User: My target is an EthD domain-containing protein from a Spirochaetota bacterium. The site is mostly helical, mixing hydrophobic and charged side chains, and the binder is a nanobody.

Target sequence: MMKVYTLHKLKKGSTMEDYKKWSPEDQRVNHEHPLVKSFEVYEVIGADKNTLPEIPLGKDAPFDVIEITEVESWEDFVKLCKDDKLEEIEKTWTEKFLDEDSLVVIAVRKI

Starting nanobody: EVKLVESGGGLVQPGGSLRLSCAASGSFTHLKTLGWYRQTPGKQRDLVADILSSGKTNYGDSVKGRFTISRDNTKNTVYLQMNSLKPEDTAVYYCYGRGVMVAEYWGQGTQVTVSS

The predicted pose of the binder on its target:
Amino acid sequence: MMKVYTLHKLKKGSTMEDYKKWSPEDQRVNHEHPLVKSFEVYEVIGADKNTLPEIPLGKDAPFDVIEITEVESWEDFVKLCKDDKLEEIEKTWTEKFLDEDSLVVIAVRKI
Amino acid sequence: EVKLVESGGGLVQPGGSLRLSCAASGSFTHLKTLGWYRQTPGKQRDLVADILSSGKTNYGDSVKGRFTISRDNTKNTVYLQMNSLKPEDTAVYYCYGRGVMVAEYWGQGTQVTVSS
């Protein structure tokens, strides 16, 4: 069992408001997929790059959105990424919301 | 499922030219990377060239200045113009694609033979 973090900025010209209107459909399609054990989407509200904890949370974060997908294996995540069932939501995501150059994909395992 | 379909391979004399084409067909997947690898018998596949959806290109050292890669994002099609061909360019050429995520796709390969 692993979690895959997909981190990205929104495409120039799109807004978090528009993303939030679309995201429920994206989440529904992912939740219905048999390879997906859980799927969570988070808005990044800030980042702290300072060593002084009393400084207000900075607004210039390297990402706008974090998706967390739980799957049994990396191979299952690759299968999910190729699945025709996700085609329409992936098309919309790529065309309207994804800043491709910002995209980072990280697989993690609990210690 | 995305399928990559190559065309344009064949037999050509040294110093000649060929143009390879590869189109993505089937279900839609936005392909961030399109490109070409080649393989001779007994060796690993080597990068020939790739091109990102942004237009950024990379070339293998042995083909720089002789080969030109280009893409048509509206057709999800990549082209490889191969000029000044040498016998050493003889190989099976594979179309390669990668989505914005981790999915990778390979064509079935097309033979390019450069000989007298």

Advisor: All structures and binding outcomes here come from computation, not measurement. Numbering runs sequentially along each chain, without an antibody scheme. Each trial builds on the best design so far, called the reference.

User: The first trial puts glutamine in place of Glu104 and glutamate in place of Tyr105, CDR3 residues that both contact target Lys82. Is binding up, down or flat?

Advisor: Sharply down, by prediction, with no reliable placement of the nanobody. Losing the tyrosine ring against Lys82 may matter, but the two replacements cannot be separated.

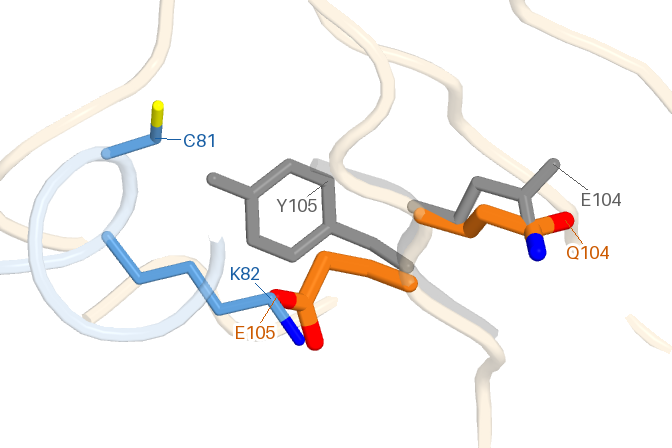
Glutamine at 104 and glutamate at 105 near target Cys81 and Lys82, with old side chains gray, new ones orange and target residues blue. Each close-up shows one of several predicted models, with close polar atoms joined by dashes; a bond that most other predictions lack is treated as absent in the text.

User: In CDR1, Ser27 hydrogen-bonds to target Asp84, and Lys32 to the backbone of target Glu100. Could phenylalanine in place of Ser27 and arginine in place of Lys32 tighten the hold?

Advisor: Yes, a tighter hold is predicted, and this becomes the reference. Phe27 lies against target Glu87, Glu88 and Lys91, while Arg32 keeps the backbone bond and also rests on Glu100. The added packing probably helps, though either replacement could be responsible.

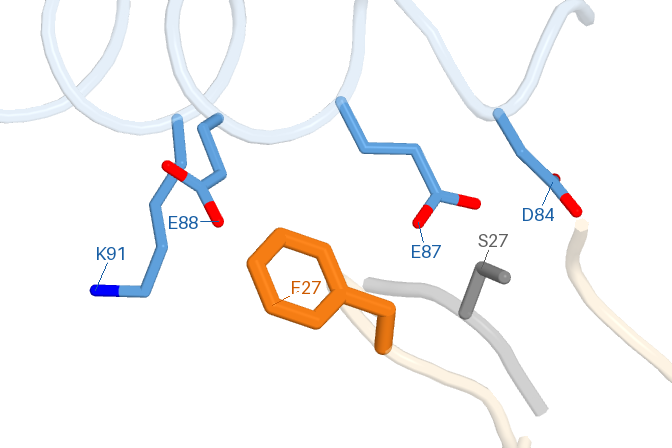
Phenylalanine in place of Ser27, with target Asp84, Glu87, Glu88 and Lys91.

User: CDR3's Ala103 sits against target Cys81 and Lys82. Would isoleucine in its place raise or lower binding?

Advisor: Lower it greatly, the predictions suggest. No dependable bound arrangement emerges, perhaps because a bulky, branched side chain lacks room here.

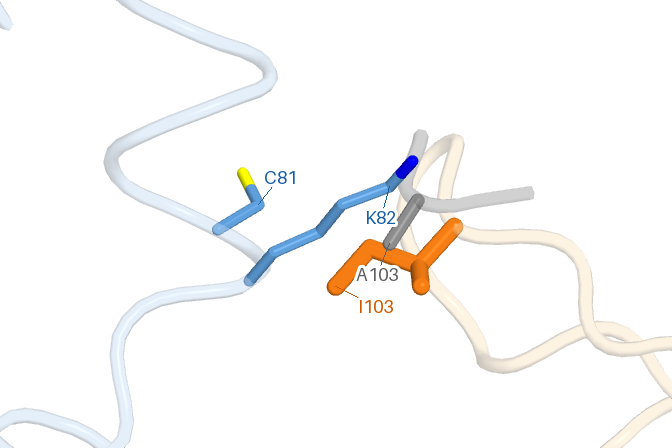
Isoleucine in place of Ala103, with target Cys81 and Lys82.

User: CDR3's Val100 touches target Trp93, Leu98 and Glu100. Does alanine in its place make a weaker or stronger partner?

Advisor: Much weaker, as modelled. Alanine only grazes target Leu98 and Leu103, so it seems too small to fill this hydrophobic spot.

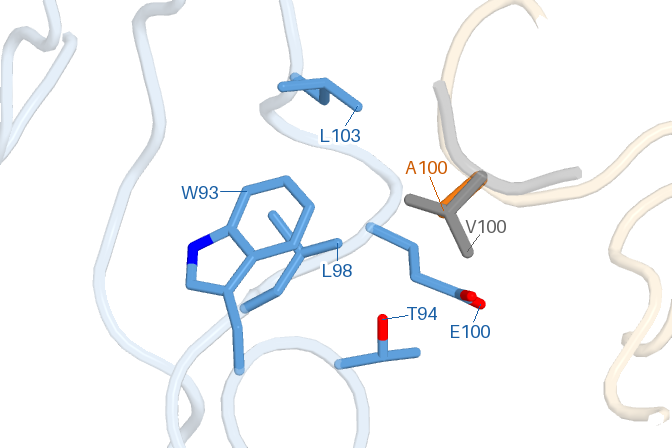
Alanine in place of Val100, with target Trp93, Leu98, Glu100 and Leu103.

User: CDR1's Phe28 lies across target Glu90, Lys91, Thr94 and Glu95. Does leucine in its place damage the interface?

Advisor: Yes, predicted binding suffers. Leucine merely brushes target Glu87, although the binder's Thr29 picks up Glu90 and Lys91. A broad ring probably covers the carbon portions of these polar side chains better.

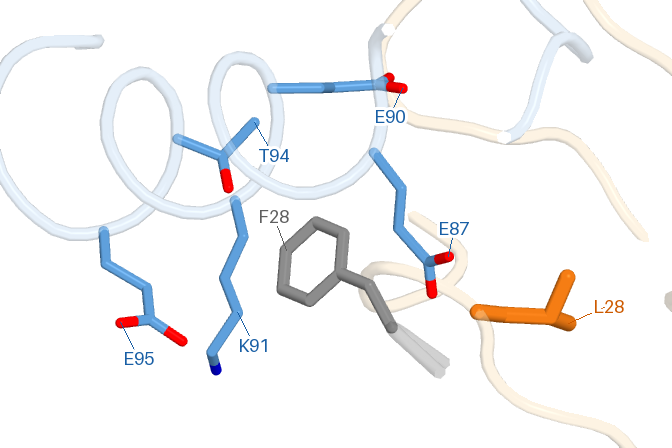
Leucine in place of Phe28, with target Glu87, Glu90, Lys91, Thr94 and Glu95.

User: Take tyrosine in place of that same Phe28, plus arginine in place of Met101, which reaches from CDR3 to target Thr6, Phe77, Cys81, Trp93, Leu103 and Val105. Describe the change in affinity.

Advisor: Predicted affinity falls steeply, and the binding geometry becomes uncertain. Burying a charge in a hydrophobic pocket is a plausible cause, but the tyrosine may contribute.

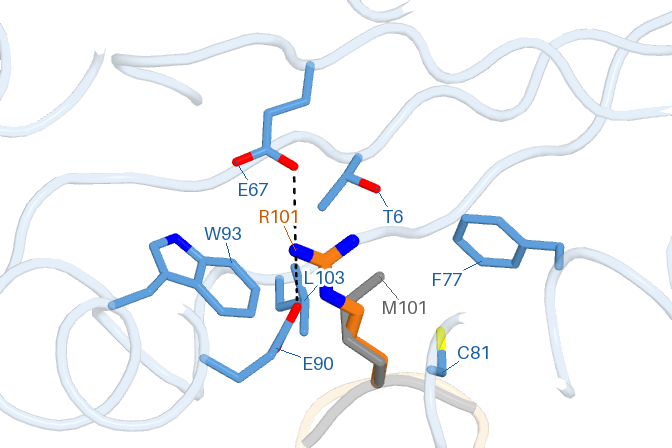
Arginine in place of Met101, with target Thr6, Phe77, Cys81, Trp93 and Leu103.

User: The binder's Phe27 covers target Glu87, Glu88 and Lys91, while its Glu104 now just skims target Lys82. With glutamate in place of Phe27 and leucine in place of Glu104, is binding up, down or flat?

Advisor: Far down, as computed, with no trustworthy pose. Glutamate may be repelled by that acidic stretch, though the leucine's share is unknown.

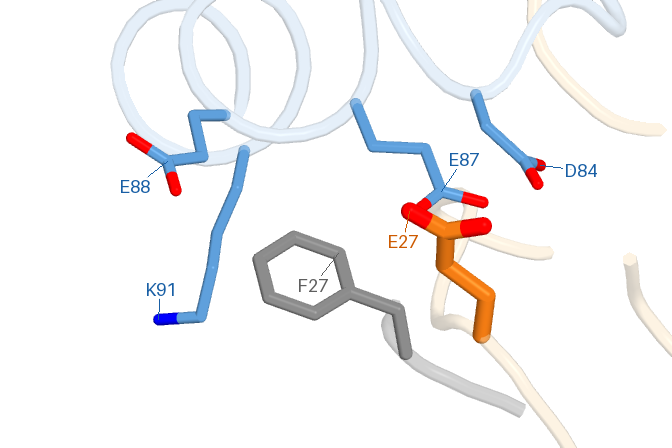
Glutamate in place of Phe27, overlaid on the reference pose, with target Asp84, Glu87, Glu88 and Lys91.

User: CDR1's His30 rests on target Thr94 and Glu100, hydrogen-bonding to the latter. Could lysine in its place give a tighter hold?

Advisor: No, a much looser hold is expected. Lysine loses Glu100 and hardly reaches Thr94, although the binder's Arg32 gains a salt bridge to target Asp101. A hydrogen-bonding ring apparently suits position 30 better than a flexible positive charge.

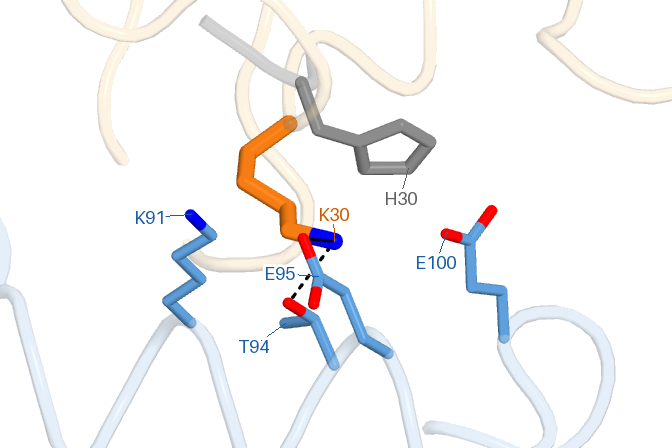
Lysine in place of His30, with target Thr94 and Glu100.

User: CDR3's Gly99 makes no consistent contact with the target. Would lysine in its place raise or lower binding?

Advisor: Raise it greatly, by prediction, making this the new reference. Lys99 lies against target Glu90 and forms a salt bridge with it, while the binder's Val100 gains target Leu103. The new charge pair beside the hydrophobic pocket likely explains the gain.

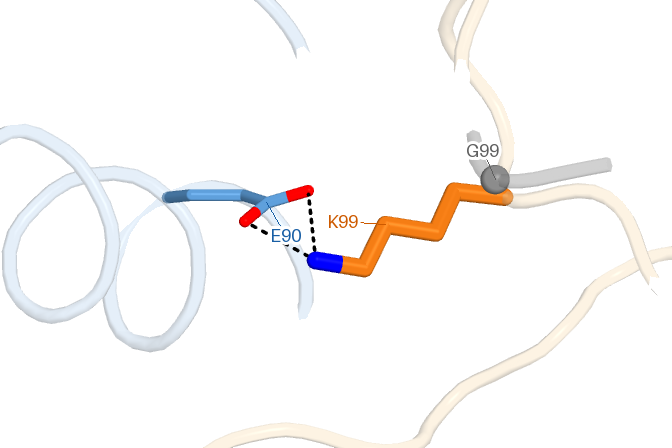
Lysine in place of Gly99, with target Glu90.

User: The binder's Arg32 now forms salt bridges with target Glu100 and Asp101, and its Tyr105 leans on target Lys82. Do isoleucine in place of Arg32 and phenylalanine in place of Tyr105 make a weaker or stronger partner?

Advisor: A far weaker one, as predicted. Phe105 still meets Lys82, but Ile32 scarcely contacts Glu100. The lost salt bridges are the likelier cause, though neither replacement is tested alone.

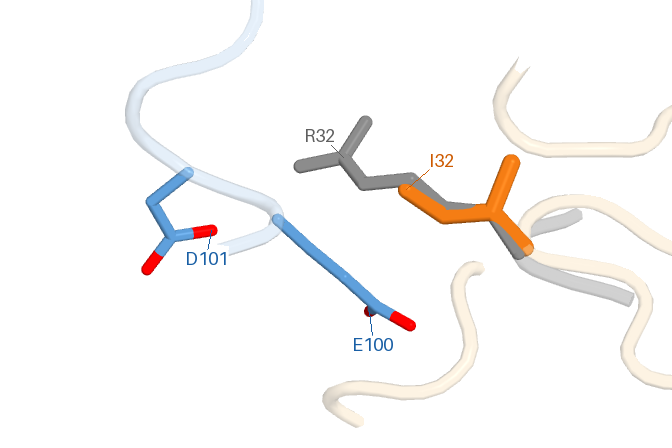
Isoleucine in place of Arg32, with target Glu100 and Asp101.

User: CDR2's Ser53 hydrogen-bonds to target Glu100. Does glycine in its place, with valine in place of Tyr105 against target Lys82, damage the interface?

Advisor: Yes, modelled binding suffers badly, and the nanobody cannot be placed with confidence. Losing the serine hydroxyl, the tyrosine ring or both could account for it.

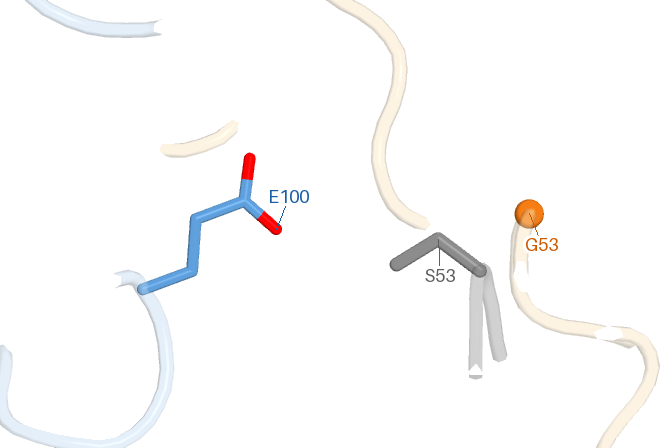
Glycine in place of Ser53, with target Glu100.

User: Describe the effect of tyrosine in place of His30, the CDR1 contact to target Thr94 and Glu100.

Advisor: Predicted affinity holds about steady, so the reference keeps histidine. Tyrosine preserves both contacts and the hydrogen bond, suggesting that either polar ring can serve.

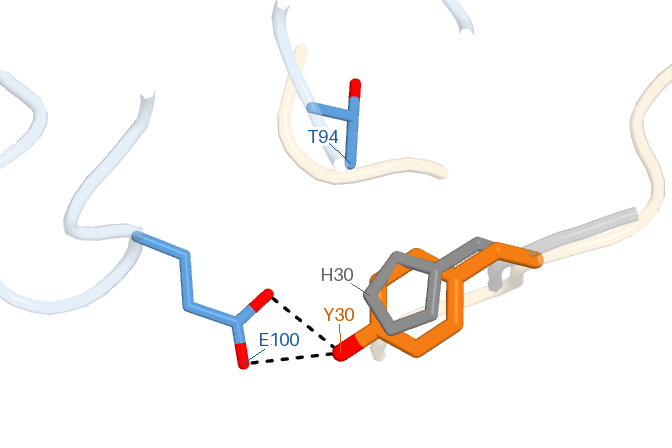
Tyrosine in place of His30, with target Thr94 and Glu100.

User: CDR3's Val102 nestles against target Trp74, Phe77, Val78 and Cys81. With proline in its place, is binding up, down or flat?

Advisor: Up, by prediction, and proline joins the reference. It keeps those neighbours except Val78, so contacts do not explain the gain. It may stiffen the loop in a suitable shape.

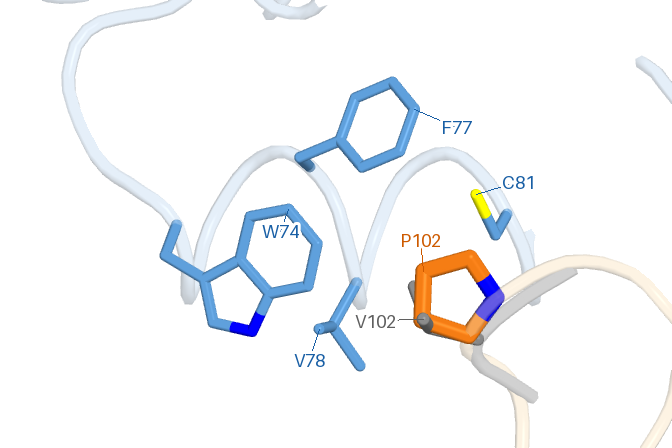
Proline in place of Val102, with target Trp74, Phe77, Val78 and Cys81.

User: The binder's Met101 now touches target Thr6, Phe77, Cys81, Trp93 and Val105. Could leucine in its place tighten the hold?

Advisor: No, the computed hold stays similar, and methionine remains. Leucine retains only Cys81 and Trp93, so hydrophobic character may matter more than full reach.

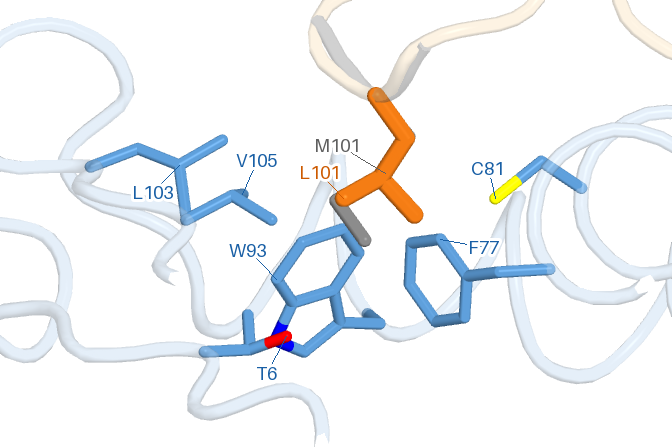
Leucine in place of Met101, with target Thr6, Phe77, Cys81, Trp93 and Val105.

User: CDR1's Leu34 has no lasting target contact. Would methionine in its place, together with leucine in place of Met101 in the pocket, raise or lower binding?

Advisor: Neither; expected binding is about unchanged, and the reference stands. Met34 makes no stable contact either, Leu101 again meets target Cys81 and Trp93, and the binder's Val100 gains Trp93. Both replacements seem tolerated.

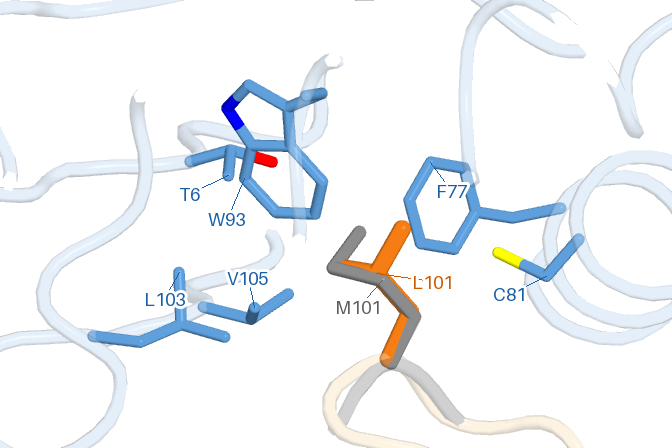
Leucine in place of Met101, with target Phe77, Cys81 and Trp93.

User: On the current reference, His30 still contacts target Thr94 and Glu100. Does tyrosine in its place make a weaker or stronger partner?

Advisor: Apparently neither, as modelled, so histidine stays. Tyrosine again reproduces the packing and hydrogen bond, which probably explains the tie.

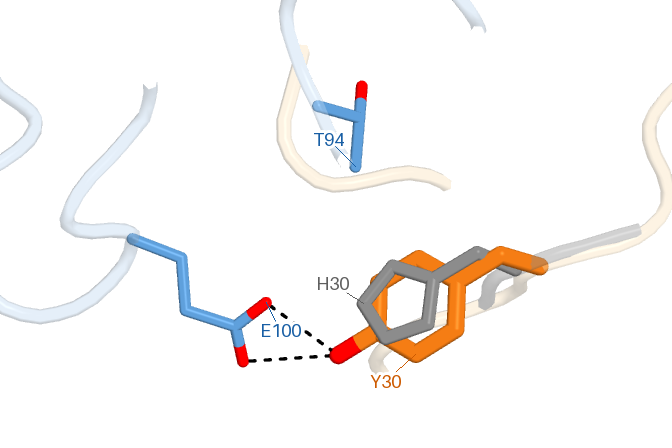
Tyrosine in place of His30, with target Thr94 and Glu100.

User: Which design is best overall, and what does this target want?

Advisor: The best carries phenylalanine in place of Ser27, arginine in place of Lys32, lysine in place of Gly99 and proline in place of Val102. It is predicted to bind far better than the start, with a confidently modelled interface.

Final nanobody: EVKLVESGGGLVQPGGSLRLSCAASGFFTHLRTLGWYRQTPGKQRDLVADILSSGKTNYGDSVKGRFTISRDNTKNTVYLQMNSLKPEDTAVYYCYGRKVMPAEYWGQGTQVTVSS

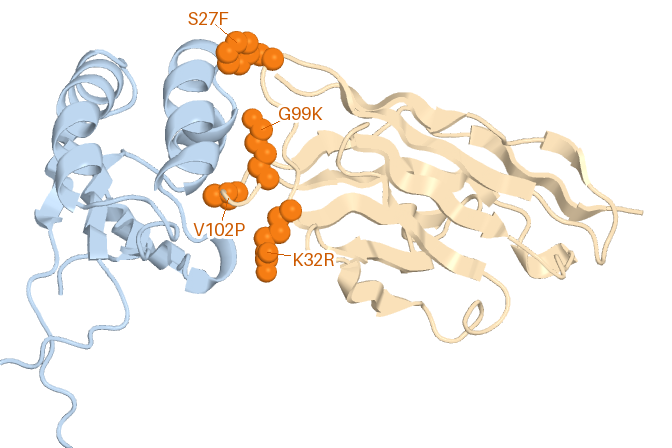
The final complex, with the target pale blue, the binder pale orange and changed side chains as orange spheres.

In CDR3, the predictions favor hydrophobic residues for the target's pocket around Phe77, Cys81 and Trp93: valine at 100, methionine or leucine at 101, proline at 102 and a small alanine at 103. Beside them, Lys99 pairs with target Glu90 and Tyr105 rests on target Lys82.

In CDR1, they favor aromatic rings at 27 and 28 along the helix bearing target Lys91. Target Glu100 is met by histidine or tyrosine at 30, arginine at 32 and CDR2's Ser53.

They argue against shrinking binder positions 28 or 100, adding bulk at 103, or putting lysine at 30. Paired replacements also warn, less certainly, against an acid at 27, a charge at 101, and giving up Arg32, Ser53 or the ring at 105.